The target was a DUF6673 domain-containing protein from Eubacteriales.

Target sequence: MLKIREYEFDFDISAPGDLEKYLHSCEVMAEKEKLAPKMPTDVQDPQYMQDYYKWLSAYCKILTDWIDDVLGDGACNKLLGPKTSLSGLMNVYDDISEAATAQGNAIGQHIRKYMPNRATRRKVKVQK

Starting binder sequence: PNYAEMTLREGFDYAQEEVRRLQERMRRENGGSGRLSSRQREEAEDTFNALMRAYFRAKAAAI

A model of the two together, with the target as the first chain:
């Protein structure tokens, strides 16, 4: 179980299906980010606010999709409600990332009990 | 920077600051003009995206 805010989700990074889902969701997010509109950088461009809106909308959707891919359909709406904001989505991303890392650290502590040093444990995690 | 230890907010702020510094260098190269060329704007936008991709890759690898 993964606890985010006051909710619990059926997610365990040590379960092969959930690990695959997490890693696949990260790959999908990276591909979406490559194709997304670029963040505008020139506030004096007459098109700046229109381009910012397009970028903001795309980035929020990328994060929303990732949250739902990892935790299941409707997860983002359950956590944040129907109104999305980049700030709220970033907070949820960090909560999930921290919780999944904590699950992975618990697994790493168990593995390290049978391995002689910390560098070997880190190399196993990084290979993913 | 160690992206794996950053929150998404910190990674985002880092990327924005790096782009701001890049734009300041570009403006100095243009003689202090406030306008960037189309090529310079594209480079700044590409830099932001590249930094965010590096952030997400580092977070995924840390799992």
């Amino acid at each position: 179980m993964l606890k985010i805010r006051e909710y619990e989700f059926d997610f365990d990074i040590s379960a092969p299906g959930d690990l695959e889902k997490y890693l696949h969701s990260c790959e999908v997010m990276a591909e979406k980010e490559k194709l997304a509109p670029k963040m505008p950088t020139d506030v004096q461009d007459p098109q700046y606010m229109q381009d910012y809106y397009k970028w903001l909308s795309a980035y929020c959707k990328i994060l929303t999709d990732w949250i739902d891919d990892v935790l299941g359909d409707g997860a983002c709406n359950k956590l944040l409600g129907p109104k999305t904001s980049l700030s709220g989505l970033m907070n949820v991303y960090d909560d999930i990332s921290e919780a999944a890392t904590a699950q992975g650290n618990a697994i790493g502590q168990h593995i390290r009990k049978y391995m002689p040093n910390r560098a070997t444990r880190r190399k196993v995690k990084v290979q993913k | 920077p160690n992206y794996a230890e950053m929150t998404l907010r910190e990674g985002f702020d880092y990327a924005q600051e790096e782009v701001r510094r890049l734009q300041e260098r570009m403006r100095r190269e243009n003689g202090g003009s406030g306008r960037l060329s189309s090529r310079q704007r594209e480079e700044a936008e590409d830099t932001f995206n590249a930094l965010m991709r590096a952030y997400f890759r580092a977070k995924a690898a840390a799992i």

All structures and outcomes here were computed, and none was confirmed by experiment.

## Round 1: Gln16 to Lys

Binder Gln16, in the first helix, only grazed target Met39. With Lys there, the binder's predicted hold on the target was essentially unchanged. Lys made no lasting contact, suggesting that this position contributed little. The starting design remained the reference, the best design so far.

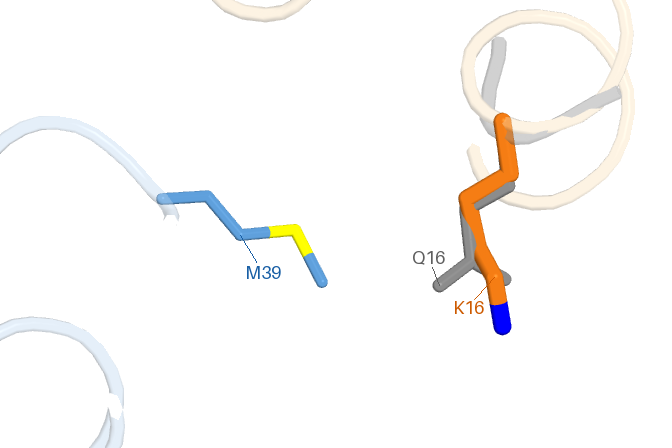
Gln16 to Lys near target Met39, with the old side chain gray, the new one orange and target residues blue. Only one of the repeated predictions is pictured each time, with dashes for its possible hydrogen bonds; some don't hold up in repeat predictions, and the text doesn't count them.

## Round 2: Leu8 to Met, Gln23 to Val

In the binder's first helix, Leu8 lay against target Leu63, Met90 and Tyr93, with a backbone hydrogen bond to Asp94. Binder Gln23 hydrogen-bonded to target Thr41. Benchmarked against the reference, the variant ranked far higher for predicted binding and replaced it.

Met8 kept the same partners, while Val23 merely brushed target Thr41. Binder Arg27 gained a salt bridge to target Asp42, and binder Ala44 met target Thr41. Flexible Met may have fitted the hydrophobic patch better, or Val may have let the neighboring loop settle; their effects were not separated.

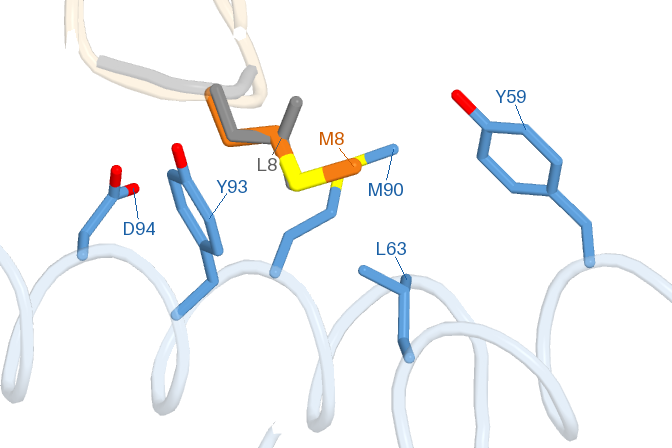
Leu8 to Met among target Leu63, Met90, Tyr93 and Asp94.

## Round 3: Arg9 to Lys, Arg27 to Trp

Binder Arg9 hydrogen-bonded to target Ser87 and rested on Met90, while binder Arg27 paired with target Asp42. Together, the mutations greatly weakened predicted binding and were dropped.

Lys9 only skimmed target Met90 and Asp94, and Trp27 found no stable partner. Lys kept the charge but lacked Arg's reach and hydrogen-bonding group, and Trp could not form a salt bridge. Either loss may have been responsible.

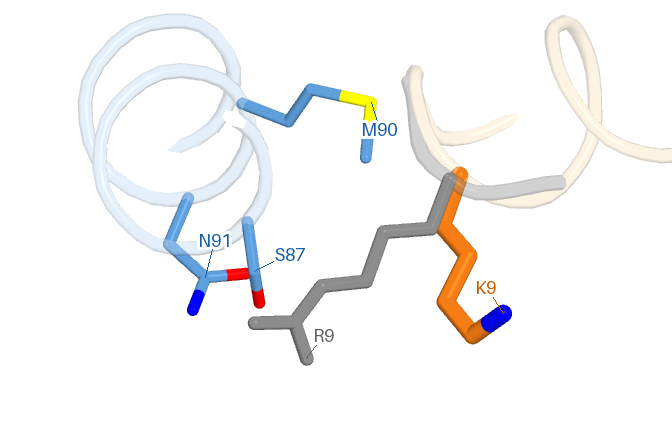
Arg9 to Lys beside target Ser87, Met90 and Asn91.

## Round 4: Tyr3 to Phe, Asn49 to Ser

Binder Tyr3, in the opening loop, had no regular target contact, and Asn49, in the second helix, grazed target Lys38. Per the model, binding moved upward, and this variant became the reference.

Phe3 also stayed clear of the target. Ser49 hydrogen-bonded to target Glu33, and binder Arg53 gained a salt bridge to Glu33 and packing on Lys34. The small Ser plausibly made room for this network, although Phe3 may have helped indirectly.

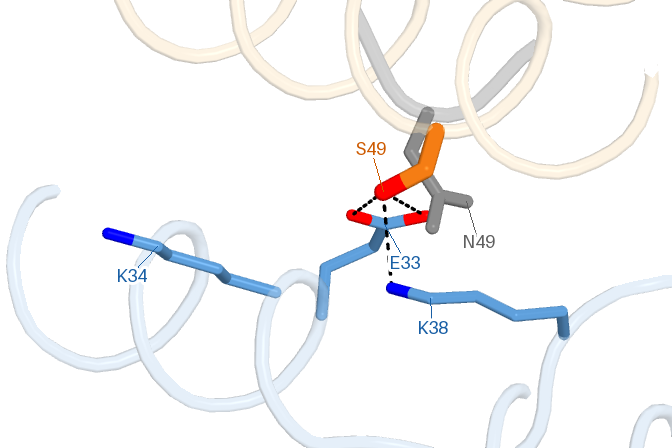
Asn49 to Ser near target Glu33, Lys34 and Lys38.

## Round 5: Phe56 to Pro, Arg57 to Phe

In the binder's second helix, Phe56 contacted target Met29 and Tyr93, while Arg57 formed salt bridges with target Glu27 and Glu31 and touched Ala30. The predicted effect was much weaker binding, so the reference stood.

The pose shifted: Pro56 made a backbone hydrogen bond to target Tyr93, and Phe57 lay against target Met29, Glu33 and Tyr59. Proline tends to disrupt helices, and the salt bridges were gone, so either mutation could have been costly.

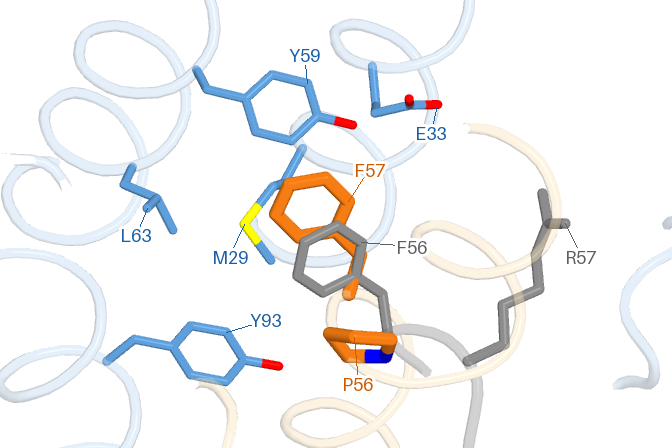
Phe56 to Pro and Arg57 to Phe near target Met29, Glu33 and Tyr93, with the old binder laid onto the new pose.

## Round 6: Ala60 to Gly

Binder Ala60, late in the second helix, sat against target Cys26. With Gly, the modelled hold stayed about the same, and the reference was retained. Gly60 made only glancing contact with target Leu23 and Cys26, so the methyl group was apparently dispensable.

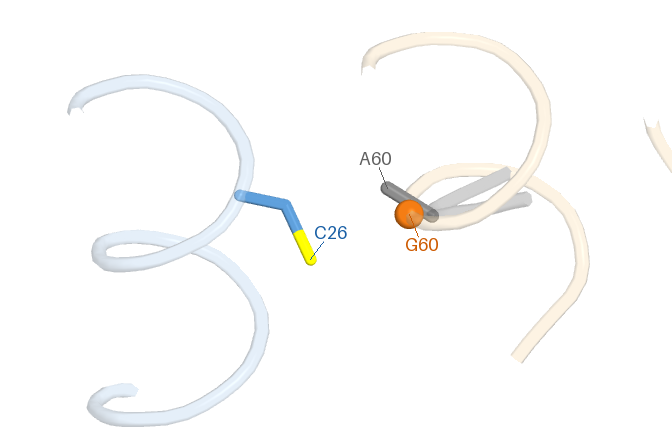
Ala60 to Gly beside target Cys26.

## Round 7: Phe56 to Ile

Binder Phe56 still bridged target Met29 and Tyr93. Against the reference, the Ile variant ranked higher for computed binding and was carried forward.

Ile56 gave up target Tyr93 and nestled against Cys26, Met29 and Ala30. A compact, branched hydrophobic group probably matched this face of the target helix better than a flat ring, without Pro's backbone strain.

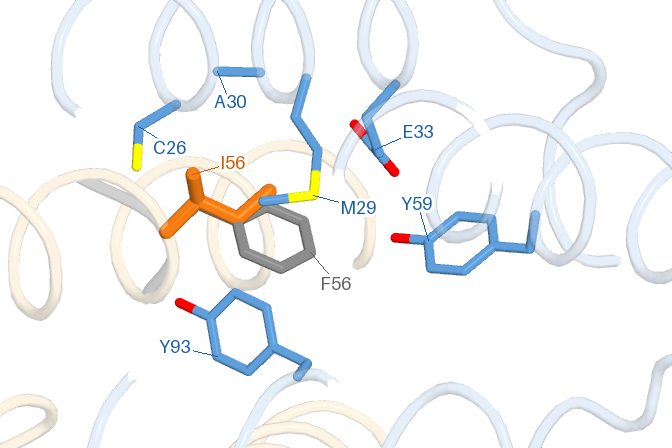
Phe56 to Ile among target Cys26, Met29, Ala30 and Tyr93.

## Round 8: Glu45 to Tyr

Binder Glu45, in the second helix, leaned on target Lys38. Tyr weakened predicted binding and was discarded. It touched the same Lys, so the contacts explained little, though losing a negative charge near that residue may have mattered.

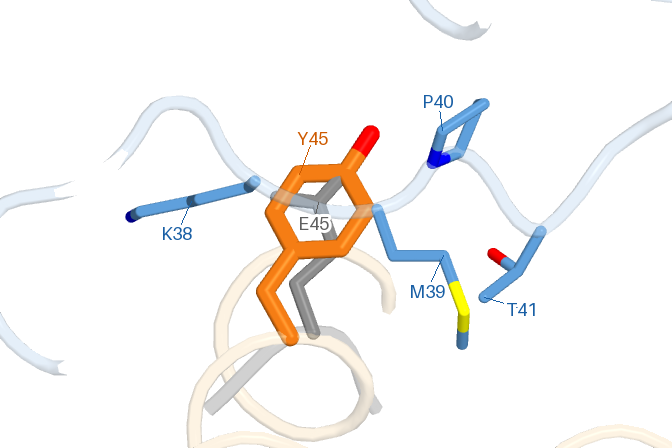
Glu45 to Tyr beside target Lys38, Met39, Pro40 and Thr41.

## Round 9: Arg53 to Phe

Binder Arg53 lay across target Ala30, Glu33 and Lys34, forming a salt bridge with Glu33. Modelled binding moved downward with Phe, leaving the reference in place.

Phe53 still touched target Ala30 and Lys34, but the salt bridge vanished, along with the bonds from binder Ser49 to target Glu33 and binder Arg57 to target Glu31. Packing alone apparently could not replace the positive charge.

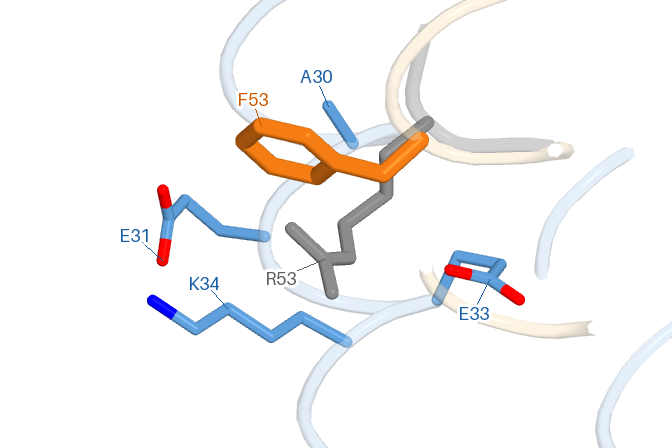
Arg53 to Phe near target Ala30, Glu31, Glu33 and Lys34.

## Round 10: Ser49 to Gln, Ala60 to Tyr

Binder Ser49 hydrogen-bonded to target Glu33, and binder Ala60 touched target Cys26. The expected effect of the pair was far weaker binding, and neither was kept.

Gln49 bonded to the backbone of target Glu33 and Lys34, and Tyr60 stayed on target Cys26. However, binder Arg53 lost target Ala30 and Glu33. Extra bulk at either position may have pushed it away.

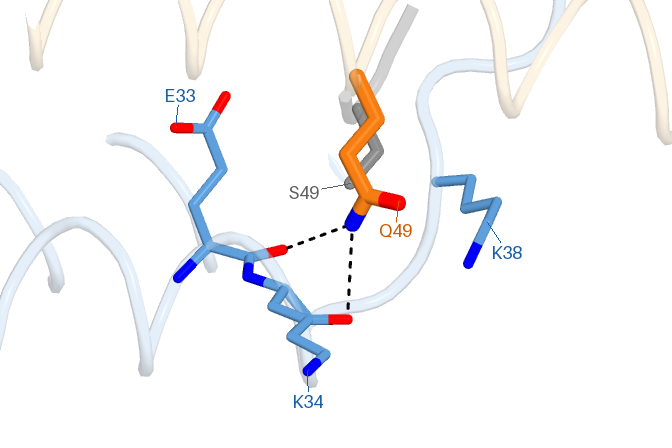
Ser49 to Gln near target Glu33, Lys34 and Lys38.

## Round 11: Met8 to Asp

Binder Met8 filled the patch formed by target Leu63, Met90 and Tyr93, with its backbone bonded to Asp94. With Asp, the predicted hold loosened sharply, and the mutation was rejected.

The binder could not be placed reliably, so its contacts were uncertain. Burying a negative charge in a hydrophobic patch, beside target Asp94, was probably unfavorable.

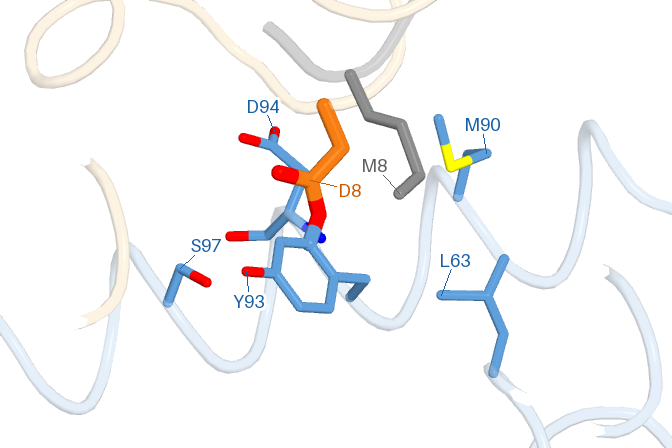
Met8 to Asp among target Leu63, Met90, Tyr93 and Asp94.

## Round 12: Arg35 to Gln, Ser49 to Glu

Binder Arg35, in the loop between the helices, brushed target Gln44, while binder Ser49 bonded to target Glu33. The variant ranked below the reference for predicted binding and was set aside.

Gln35 remained peripheral. Glu49 gained a salt bridge to target Lys38 but pressed against Glu33 and Lys34, and binder Arg53 lost its bridge to target Glu33. The new pairing may have cost a more useful one.

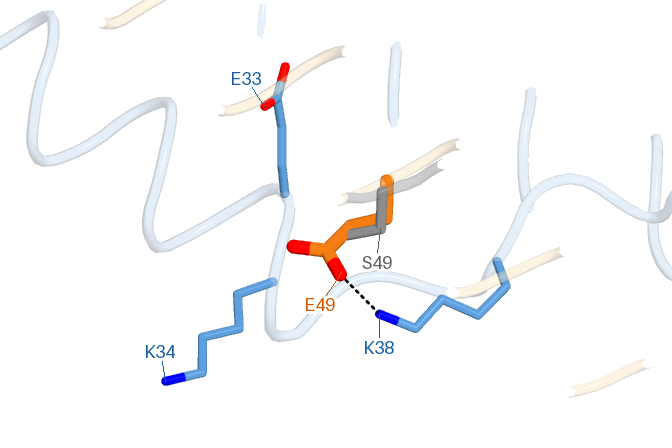
Ser49 to Glu near target Glu33, Lys34 and Lys38.

## Round 13: Val19 to Asp

Binder Val19, in the first helix, lightly touched target Thr41. Asp had no appreciable effect on predicted binding and was not adopted. It made the same faint contact, suggesting that charge was tolerated at this edge of the interface.

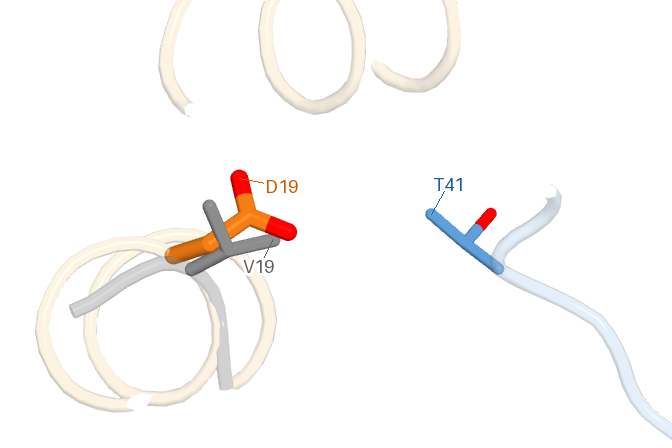
Val19 to Asp near target Thr41.

## Round 14: Ser49 to Tyr, Lys59 to Thr

Binder Ser49 bonded to target Glu33, and Lys59, further along that helix, grazed target Tyr93 and Ser97. Computed binding moved downward, so the reference stayed.

Tyr49 reached target Glu33, Ala36 and Tyr59 and bonded to the Pro37 backbone, while Thr59 hydrogen-bonded to target Tyr93. Yet binder Arg53 lost its packing on target Glu33, and binder Ile56 left target Ala30. The large ring may have displaced the helix, though its effect was not isolated.

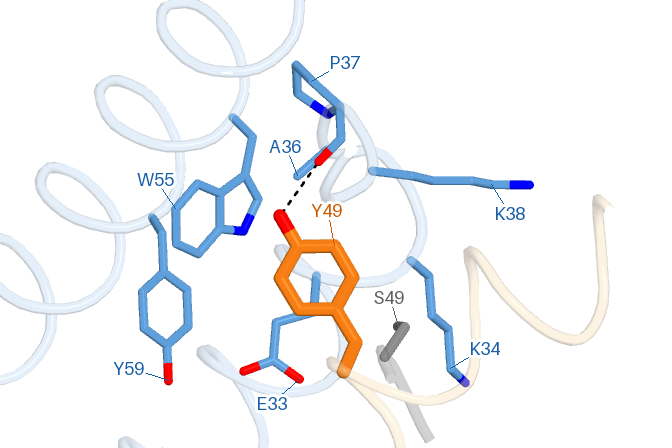
Ser49 to Tyr among target Glu33, Ala36, Pro37 and Tyr59.

## Round 15: Arg53 to Asp, Ile63 to Val

Binder Arg53 paired with target Glu33 and touched Ala30 and Lys34. The binder's terminal Ile63 contacted target Ile13, Tyr22, Ala100 and Thr101. The likely effect, as modelled, was weaker binding, and both mutations were dropped.

Asp53 traded target Glu33 for a salt bridge to Lys34, and the shorter Val63 kept only target Ile13 and Tyr22. Both the charge reversal and the reduced packing could have contributed.

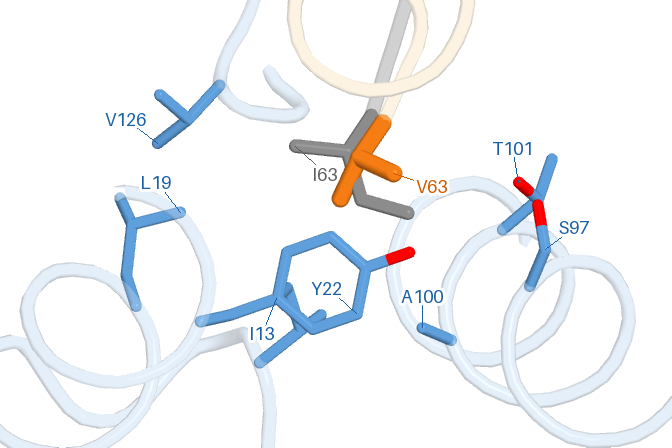
Ile63 to Val among target Ile13, Tyr22, Ala100 and Thr101.

## Round 16: Thr7 to Phe, Glu45 to Met

Binder Thr7, just before the first helix, touched target Asp94, and binder Glu45 rested on target Lys38. With both replaced, the predicted hold became much looser, and the variant was discarded.

No dependable pose emerged to explain this. Each mutation put a hydrophobic group where a polar one had faced a target charge, which may have been unfavorable.

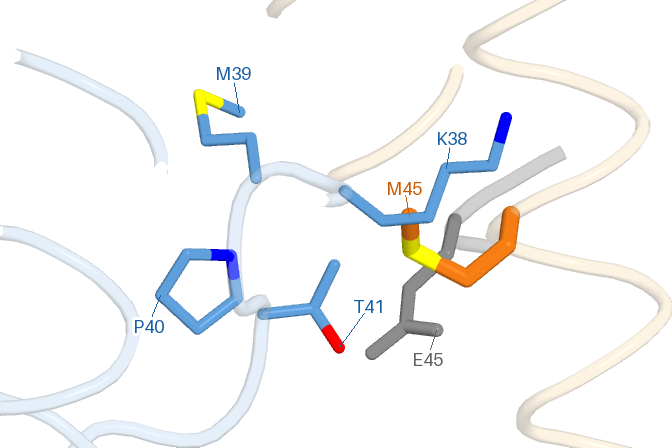
Glu45 to Met near target Lys38, Met39, Pro40 and Thr41, with the variant laid onto the earlier design's pose.

## The resulting design

The best design came from round 7 and carried Tyr3 to Phe, Leu8 to Met, Gln23 to Val, Asn49 to Ser and Phe56 to Ile. Its predicted binding far exceeded that of the start, and its interface was modelled with confidence.

Final binder sequence: PNFAEMTMREGFDYAQEEVRRLVERMRRENGGSGRLSSRQREEAEDTFSALMRAYIRAKAAAI

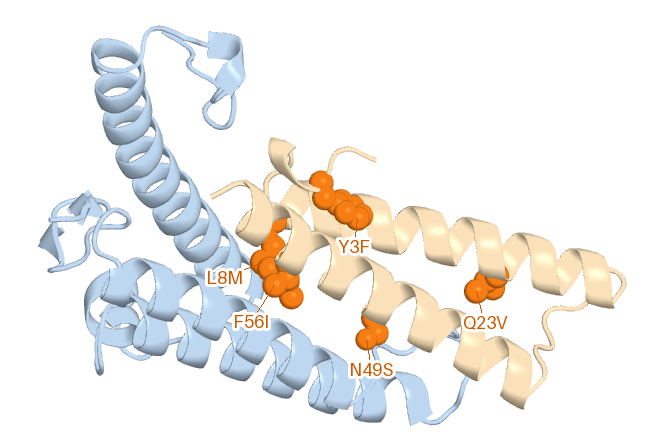
The whole final complex, with the target pale blue, the binder pale orange and side chains that differ from the start as orange spheres.

## What this target wants

The predictions favored hydrophobic side chains at the binder's anchor positions: Met8 against target Leu63, Met90 and Tyr93, and Ile56 against target Cys26, Met29 and Ala30. Binder Phe12, Phe48 and Tyr55 added aromatic packing but were never varied, and Ile63 was changed only alongside another mutation.

On the polar side, the predictions favored binder Arg53 and a small Ser49 at target Glu33, and binder Glu45 beside target Lys38. Paired mutations also suggested keeping binder Arg57 near target Glu27 and Glu31, and binder Arg9 near target Ser87. Binder positions 16 and 19 tolerated charge, and position 60 tolerated Gly.

The predictions argued against Asp at binder position 8 and aromatic rings at 45 and 53. Less certainly, they disfavored proline in the second helix and larger residues at 49, whose new contacts came with losses at binder Arg53.